The target is Immunity protein 40 domain-containing protein, from Enterobacterales.

Target sequence: MVNIMINKILELYARCGKSLLDNGLNDAVLPMSAANEILDLFTEANWTVLGGDVYQYENNEMRNFYADWYCNLTASGESCDYAREHLGKLRGDNIYVSFTIKN

Starting binder sequence: VIILILMALSDLERTGDGEVRREFDYPADGERRPVTVTFTTDDRDRVTVTVADHTFTYDPDTLDVNDIAANIQGALRELAAAGR

Co-folded model of the target and the binder:
Amino acid sequence: MVNIMINKILELYARCGKSLLDNGLNDAVLPMSAANEILDLFTEANWTVLGGDVYQYENNEMRNFYADWYCNLTASGESCDYAREHLGKLRGDNIYVSFTIKN
Amino acid sequence: VIILILMALSDLERTGDGEVRREFDYPADGERRPVTVTFTTDDRDRVTVTVADHTFTYDPDTLDVNDIAANIQGALRELAAAGR
């Protein structure tokens, strides 16, 4: 059960994601267009989203969009809904998101 | 960090090679330095994570990716403090 959800999560990152390792961060990002899908997967996997950072990809650079958020909610679904609401307010082209998660 | 660790663990299981190496970064004096983090399995499916001189072993029944992340980050902080 958990391995199936983890595989779906990792496949989404493989399909749409980008690594931040070239930016000196040990993390990966997804485009905004994948946010609802990944948050649904996090909810199904019972992962909590503690917050996230938002970037904009321009000129082959991932630049901070200054739209990070933090969440004190401990229930997975509530934390994912909080993230979804935050991200739904953002506007811009080529927006990417890194999630701070607790498995 | 969690996603990167899960990717490495998934590759370790899928390839069956018994070893996966990934480069992580830590800052040292304002510079980023790559360090190899090695994930290995043995014949009892235990996972060993090696960061330079630091070695962490996890039993499959109790393996917790959050603990792996904390240990990797701790080892990276020690490397940065030692100037390596």

Every structure and binding outcome described here is predicted by computer, not measured.

Trial 1. Ile3, in the binder's first helix, rests against the target's Tyr13, Trp47 and Ile101. What happens with the substitution I3M?

Result: Predicted affinity is lower, and the starting design stays. The variant cannot be placed reliably on the target, so its contacts are unknown. Flexible methionine may fit this hydrophobic patch less well than branched isoleucine.

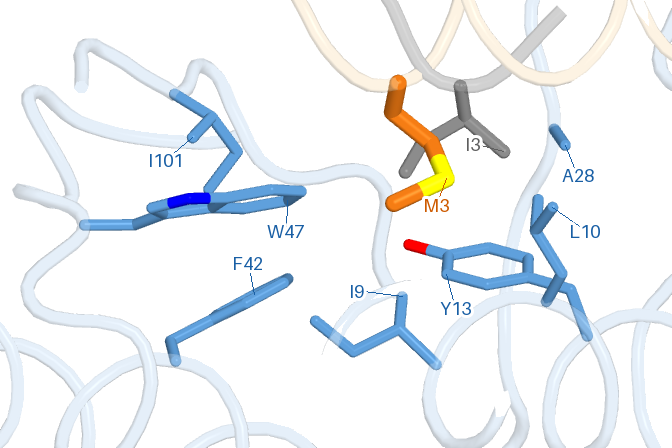
I3M, with the old side chain gray, the new one orange and target residues blue, including Tyr13, Trp47 and Ile101. Dashes in these pictures mark polar contacts in a single prediction; only those that persist from model to model count as bonds in the text.

Trial 2. In the same helix, Leu4 touches the target's Leu21, Asn26 and Asp27, while Leu6 touches its Leu10 and Trp47. How do L4T and L6I fare together?

Result: The pair ranks far lower and is dropped. No dependable binding arrangement emerges. Threonine reduces hydrophobic surface and isoleucine moves a branch nearer the backbone, so either could disturb the packing.

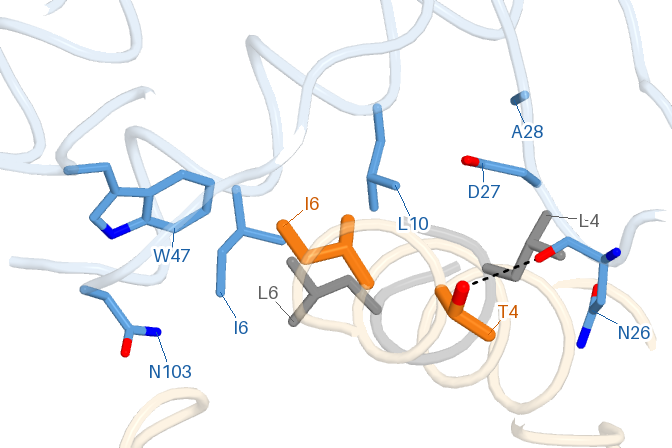
L4T and L6I, with target residues including Leu10, Asn26, Asp27 and Trp47.

Trial 3. Leu76, in the binder's second helix, only grazes the target's Asn26. What does L76H do?

Result: Predicted affinity is about the same, so leucine stays. Histidine makes no consistent target contact, which suggests that the original glancing touch contributes little.

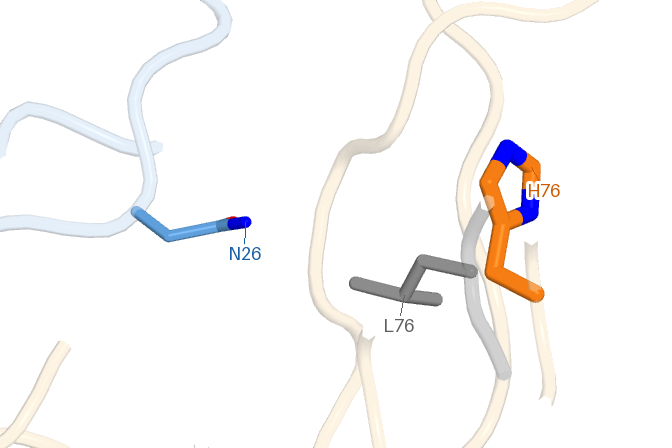
L76H beside the target's Asn26.

Trial 4. What if I3T puts threonine in place of the binder's Ile3, which meets the target's Tyr13, Trp47 and Ile101?

Result: This is expected to reduce affinity greatly and is not kept. The binder's placement becomes uncertain. Threonine is branched like isoleucine but smaller and polar, probably a poor match for these largely nonpolar neighbors.

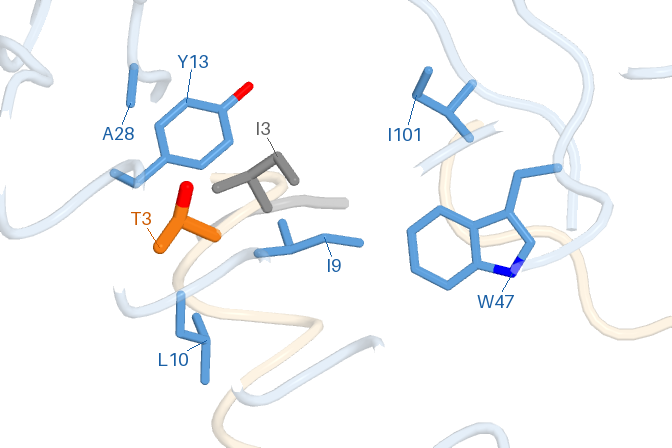
I3T among target residues including Tyr13, Trp47 and Ile101.

Trial 5. Phe24, on the binder's first strand, lies against the target's Asn26. How does F24T compare with the best design so far?

Result: It ranks lower, and phenylalanine stays. The modelled complex is too uncertain to give contacts. A flat ring offers a broad packing surface even to a polar residue, and threonine may be unable to replace it.

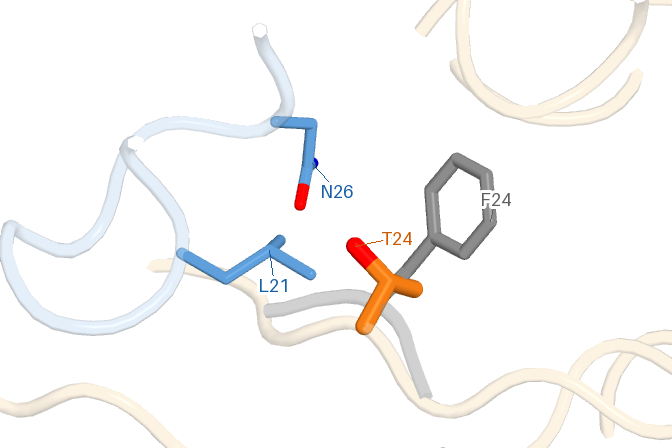
F24T laid onto the earlier design's pose, with the target's Leu21 and Asn26.

Trial 6. Thr38, on the binder's second strand, has no regular contact with the target. What follows from T38S?

Result: The ranking is essentially unchanged, and the substitution is left out. Serine finds no target partner either, so the lost methyl group seems unimportant to the interface.

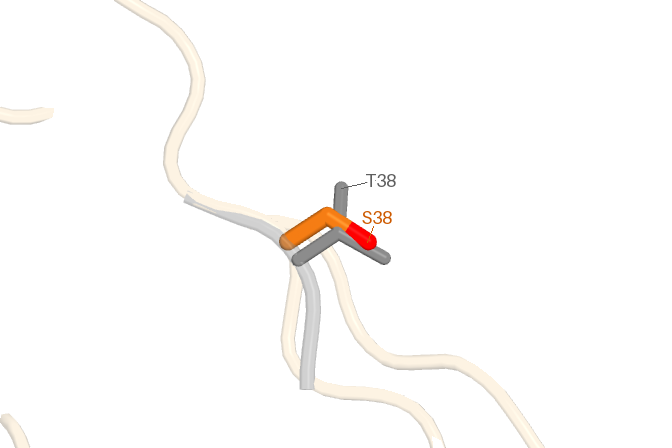
T38S, with no target residue close enough to draw.

Trial 7. Neither Thr50, on the binder's third strand, nor Asn71, in its second helix, steadily touches the target. What comes of adding charges through T50R and N71D?

Result: Predicted affinity stays about level, and neither is carried forward. The new side chains do not engage the target, which probably explains why their charges are tolerated.

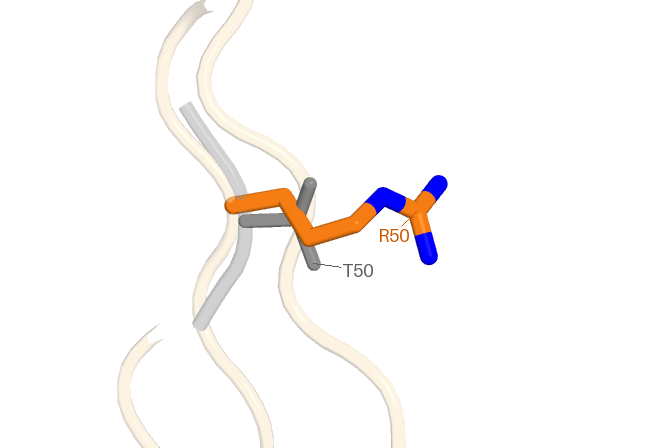
T50R, with no target residue near enough to show.

Trial 8. F24L trades the ring of the binder's Phe24, which contacts the target's Asn26, for a branched hydrophobic side chain. Where does this variant rank?

Result: It ranks far lower and is set aside, with no trustworthy placement on the target. Since both leucine and threonine fall short, the position appears to need the ring's size or shape, beyond hydrophobicity alone.

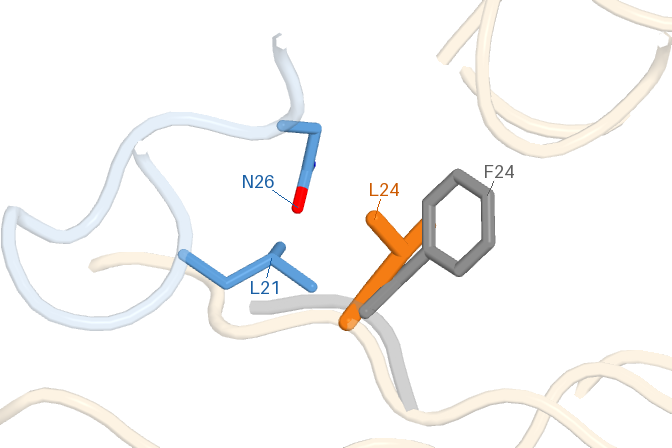
F24L overlaid on the earlier design's pose, near the target's Leu21 and Asn26.

Trial 9. Ile2, at the start of the binder's first helix, leans on the target's Ile101. What is the effect of I2N?

Result: Predicted affinity is lower, so isoleucine remains. The prediction does not settle on a bound position. A polar amide is plausibly a poorer partner for the hydrocarbon side chain of the target's Ile101.

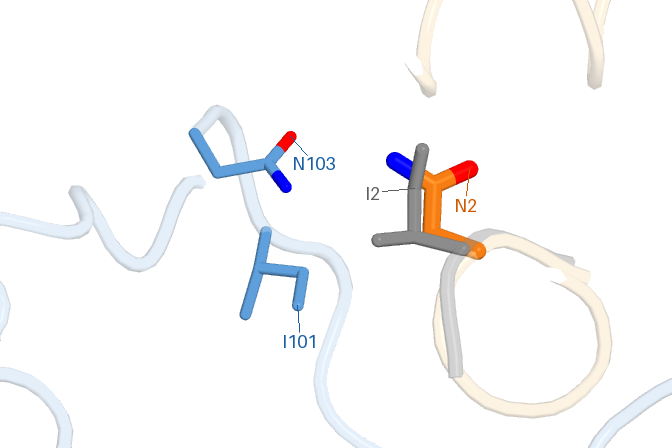
I2N with the target's Ile101 and Asn103.

Trial 10. How does the design respond to I3P, where the binder's Ile3 sits against the target's Tyr13, Trp47 and Ile101?

Result: The variant ranks far lower and is discarded. No reliable contacts can be read from it. Proline lacks isoleucine's reach and restricts the backbone, so it may both underfill the patch and alter the start of the helix.

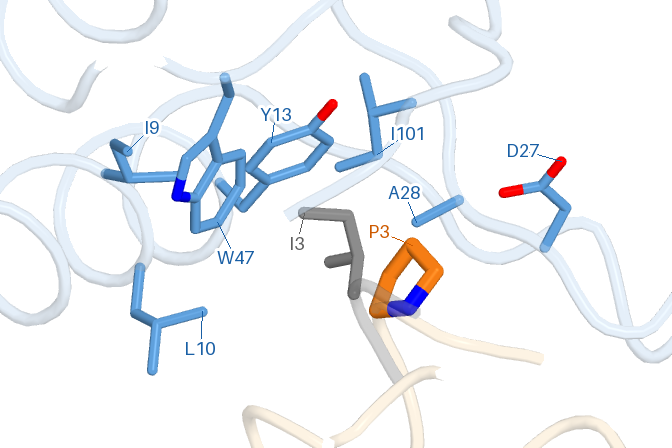
I3P laid onto the earlier design's pose, with target residues including Tyr13, Trp47 and Ile101.

Trial 11. The binder's Ile3 contacts the target's Tyr13, Trp47 and Ile101, and its Leu4 contacts the target's Leu21, Asn26 and Asp27. What do I3V and L4P do in combination?

Result: They are expected to reduce affinity, and the starting design remains the best design so far. How this variant would sit is unclear. Valine's shorter reach or proline's backbone constraint could be responsible, and the trial cannot separate them.

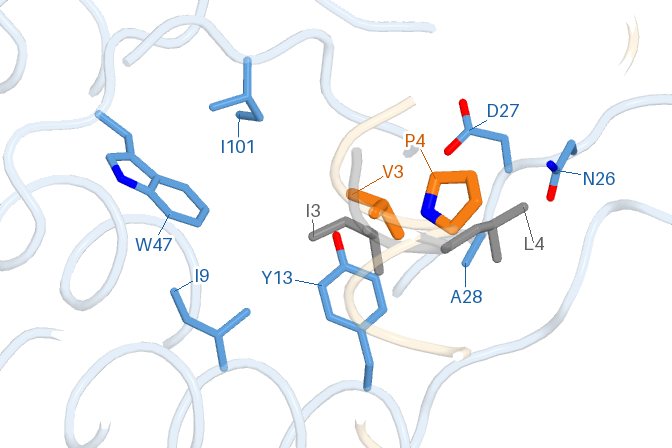
I3V and L4P, with target residues including Tyr13, Asn26, Asp27 and Trp47.

Trial 12. Arg32, on the binder's second strand, hydrogen-bonds to the backbone of the target's Asn23 and touches both that residue and Gly24. What happens with R32I?

Result: Predicted affinity is far higher, making this the best design so far. Ile32 gives up the contacts with the target's Asn23 but still rests on Gly24, and the binder's Val1 gains a backbone hydrogen bond to the target's Asp27. Glycine leaves its backbone accessible, and a compact nonpolar side chain may cover it better than a long, charged one.

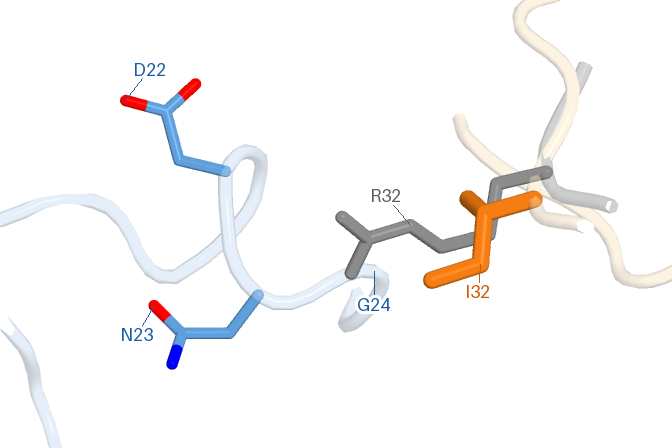
R32I beside the target's Asp22, Asn23 and Gly24.

Trial 13. With R32I in place, the binder's Ile2 touches the target's Ile101, and Glu13, farther along the first helix, brushes the target's Met1 and Val2. How do I2L and E13W perform together?

Result: The combination ranks far lower, and neither is kept. Without a dependable model of the complex, the cause stays open: leucine's different shape, tryptophan's bulk or both might interfere.

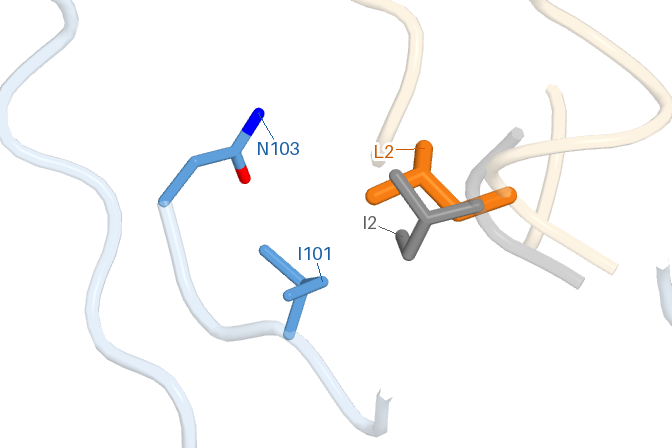
I2L with the target's Ile101 and Asn103.

Trial 14. In the best design so far, Leu4 of the first helix meets the target's Asn26 and Asp27. What does shortening it through L4V do?

Result: The variant ranks about the same, so leucine is retained. Val4 touches only the target's Asp27, while the binder's Glu23 picks up a contact with the target's Leu21. The gain may offset the loss, or this position may simply tolerate a smaller nonpolar residue.

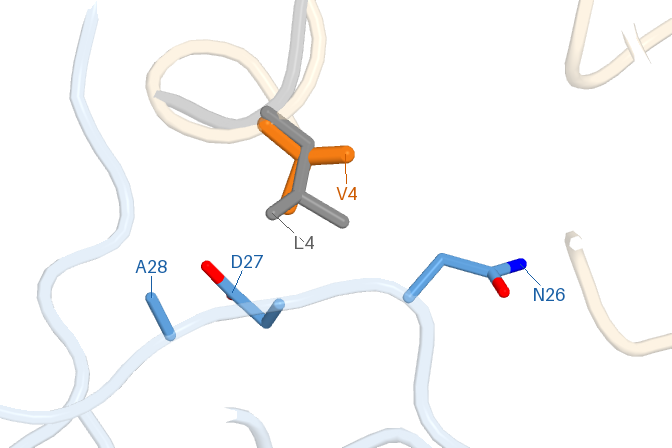
L4V near the target's Asn26, Asp27 and Ala28.

Trial 15. Leu6, in the binder's first helix, sits against the target's Leu10 and Trp47. What changes when L6F puts a ring there?

Result: Predicted affinity hardly moves, and the substitution is not adopted. Phe6 keeps both contacts and also reaches the target's Ile6 and Asn103. There appears to be room for a larger hydrophobic group, though the contacts do not explain why the wider reach brings no benefit.

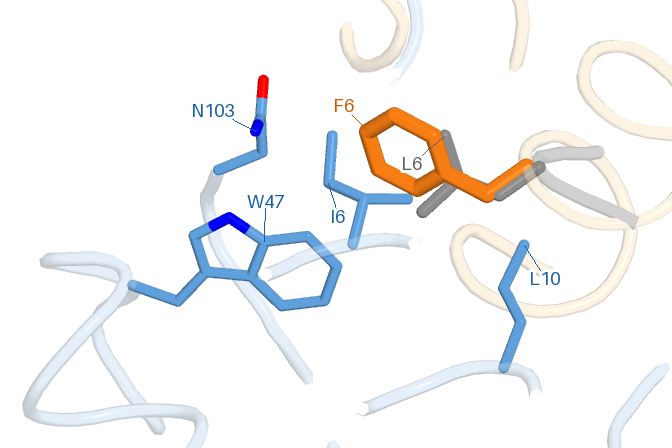
L6F among the target's Ile6, Leu10, Trp47 and Asn103.

Trial 16. The binder's Glu13 lightly touches the target's Met1 and Val2, while Asn66, in the binder's second helix, hydrogen-bonds to the backbone of the target's Asn103. What follows from E13W with N66Y?

Result: The pair is expected to reduce affinity sharply and is dropped. No convincing bound arrangement appears. Tyrosine may be too large to reproduce asparagine's hydrogen bond. Both variants containing E13W rank far lower, which casts suspicion on tryptophan, but it is never tested alone.

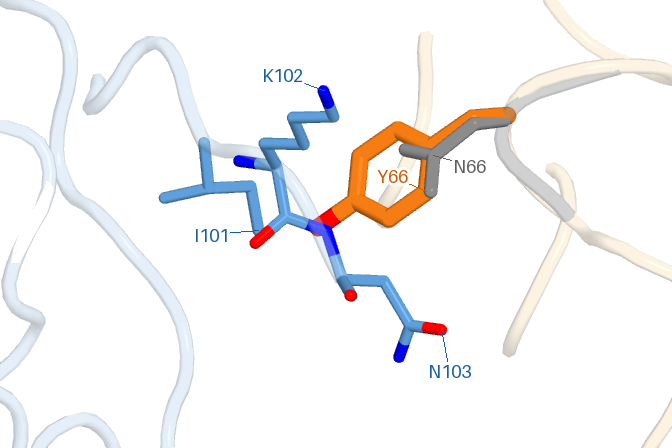
N66Y overlaid on the earlier design's pose, with the target's Ile101, Lys102 and Asn103.

Trial 17. Asp25, on the binder's first strand, touches the target's Gly24 and uses its backbone to hydrogen-bond to the target's Asn26. How does D25T fare?

Result: It is expected to enhance affinity, and it joins R32I in the best design so far. Thr25 keeps the backbone bond and adds hydrogen bonds to the target's Asn26 and Gly24 backbone. A hydroxyl can both donate and accept, whereas charged aspartate's side chain only accepts, which probably makes threonine the better partner for this loop.

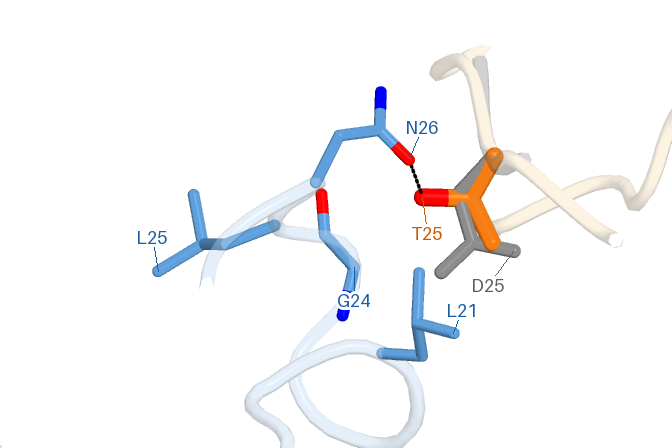
D25T with the target's Leu21, Gly24, Leu25 and Asn26.

Trial 18. Thr41, on the binder's second strand, and Pro60, in one of its loops, have no consistent target contact. What is the effect of T41L with P60A?

Result: The variant ranks higher, and both substitutions are kept. Ala60 lies against the target's Met1, which Leu41 just grazes. The binder's Val47 and Glu13 now also pack against Met1, and Glu13 hydrogen-bonds to its backbone. The pair seems to help form a largely nonpolar cradle for the methionine, though neither substitution can be credited alone.

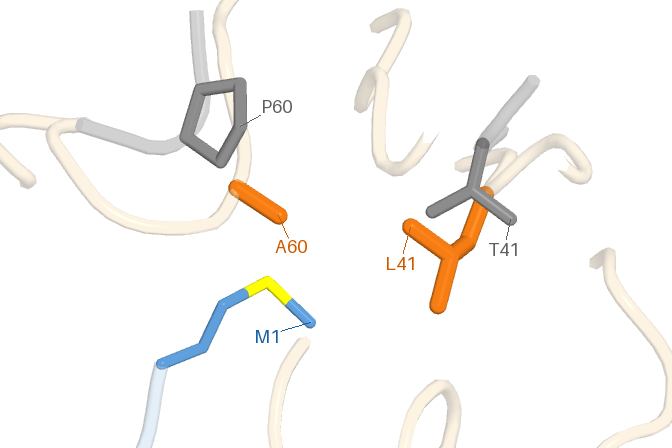
T41L and P60A with the target's Met1.

The best design overall carries D25T, R32I, T41L and P60A. It ranks far higher than the starting design, and its interface is predicted with confidence.

Final binder sequence: VIILILMALSDLERTGDGEVRREFTYPADGEIRPVTVTFTLDDRDRVTVTVADHTFTYDADTLDVNDIAANIQGALRELAAAGR

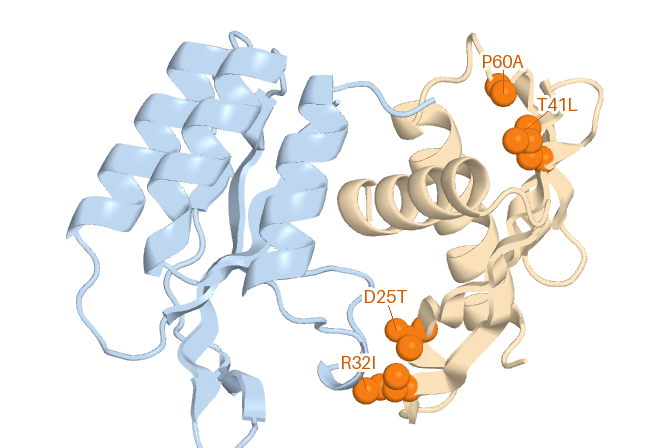
The whole final complex, with the target pale blue, the binder pale orange and side chains that differ from the start as orange spheres.

Against this target, the predictions favor a binder helix with a hydrophobic face: Ile2 on the target's Ile101, Ile3 on its Tyr13, Trp47 and Ile101, Leu6 on its Ile6, Leu10 and Trp47, and Met7 on its Tyr13. Binder position 3 is selective, with isoleucine preferred over methionine, threonine and proline. Position 4 accepts leucine or valine, and position 6 leucine or phenylalanine.

Along the target's loop around Gly24 and Asn26, they favor an aromatic ring at binder position 24, threonine's hydroxyl at 25 and compact, nonpolar isoleucine at 32, with the binder's Val1 bonding backbone to backbone with the target's Asn26. The favored design also holds both ends of the target chain. The binder's Leu9, Glu13, Val47, Ala60 and Leu63 gather around the target's Met1, with Leu41 at the edge, and the binder's Asn66 hydrogen-bonds to the backbone of the target's Asn103.

The predictions argue against the polar replacements tried at binder positions 2 and 3, and against trading Phe24 for leucine or threonine. L4T with L6I, I3V with L4P, and E13W with either I2L or N66Y are disfavored as pairs, with individual blame unresolved. The substitutions tried at binder positions 38, 50, 71 and 76, which have little or no target contact, leave predicted affinity about where it is.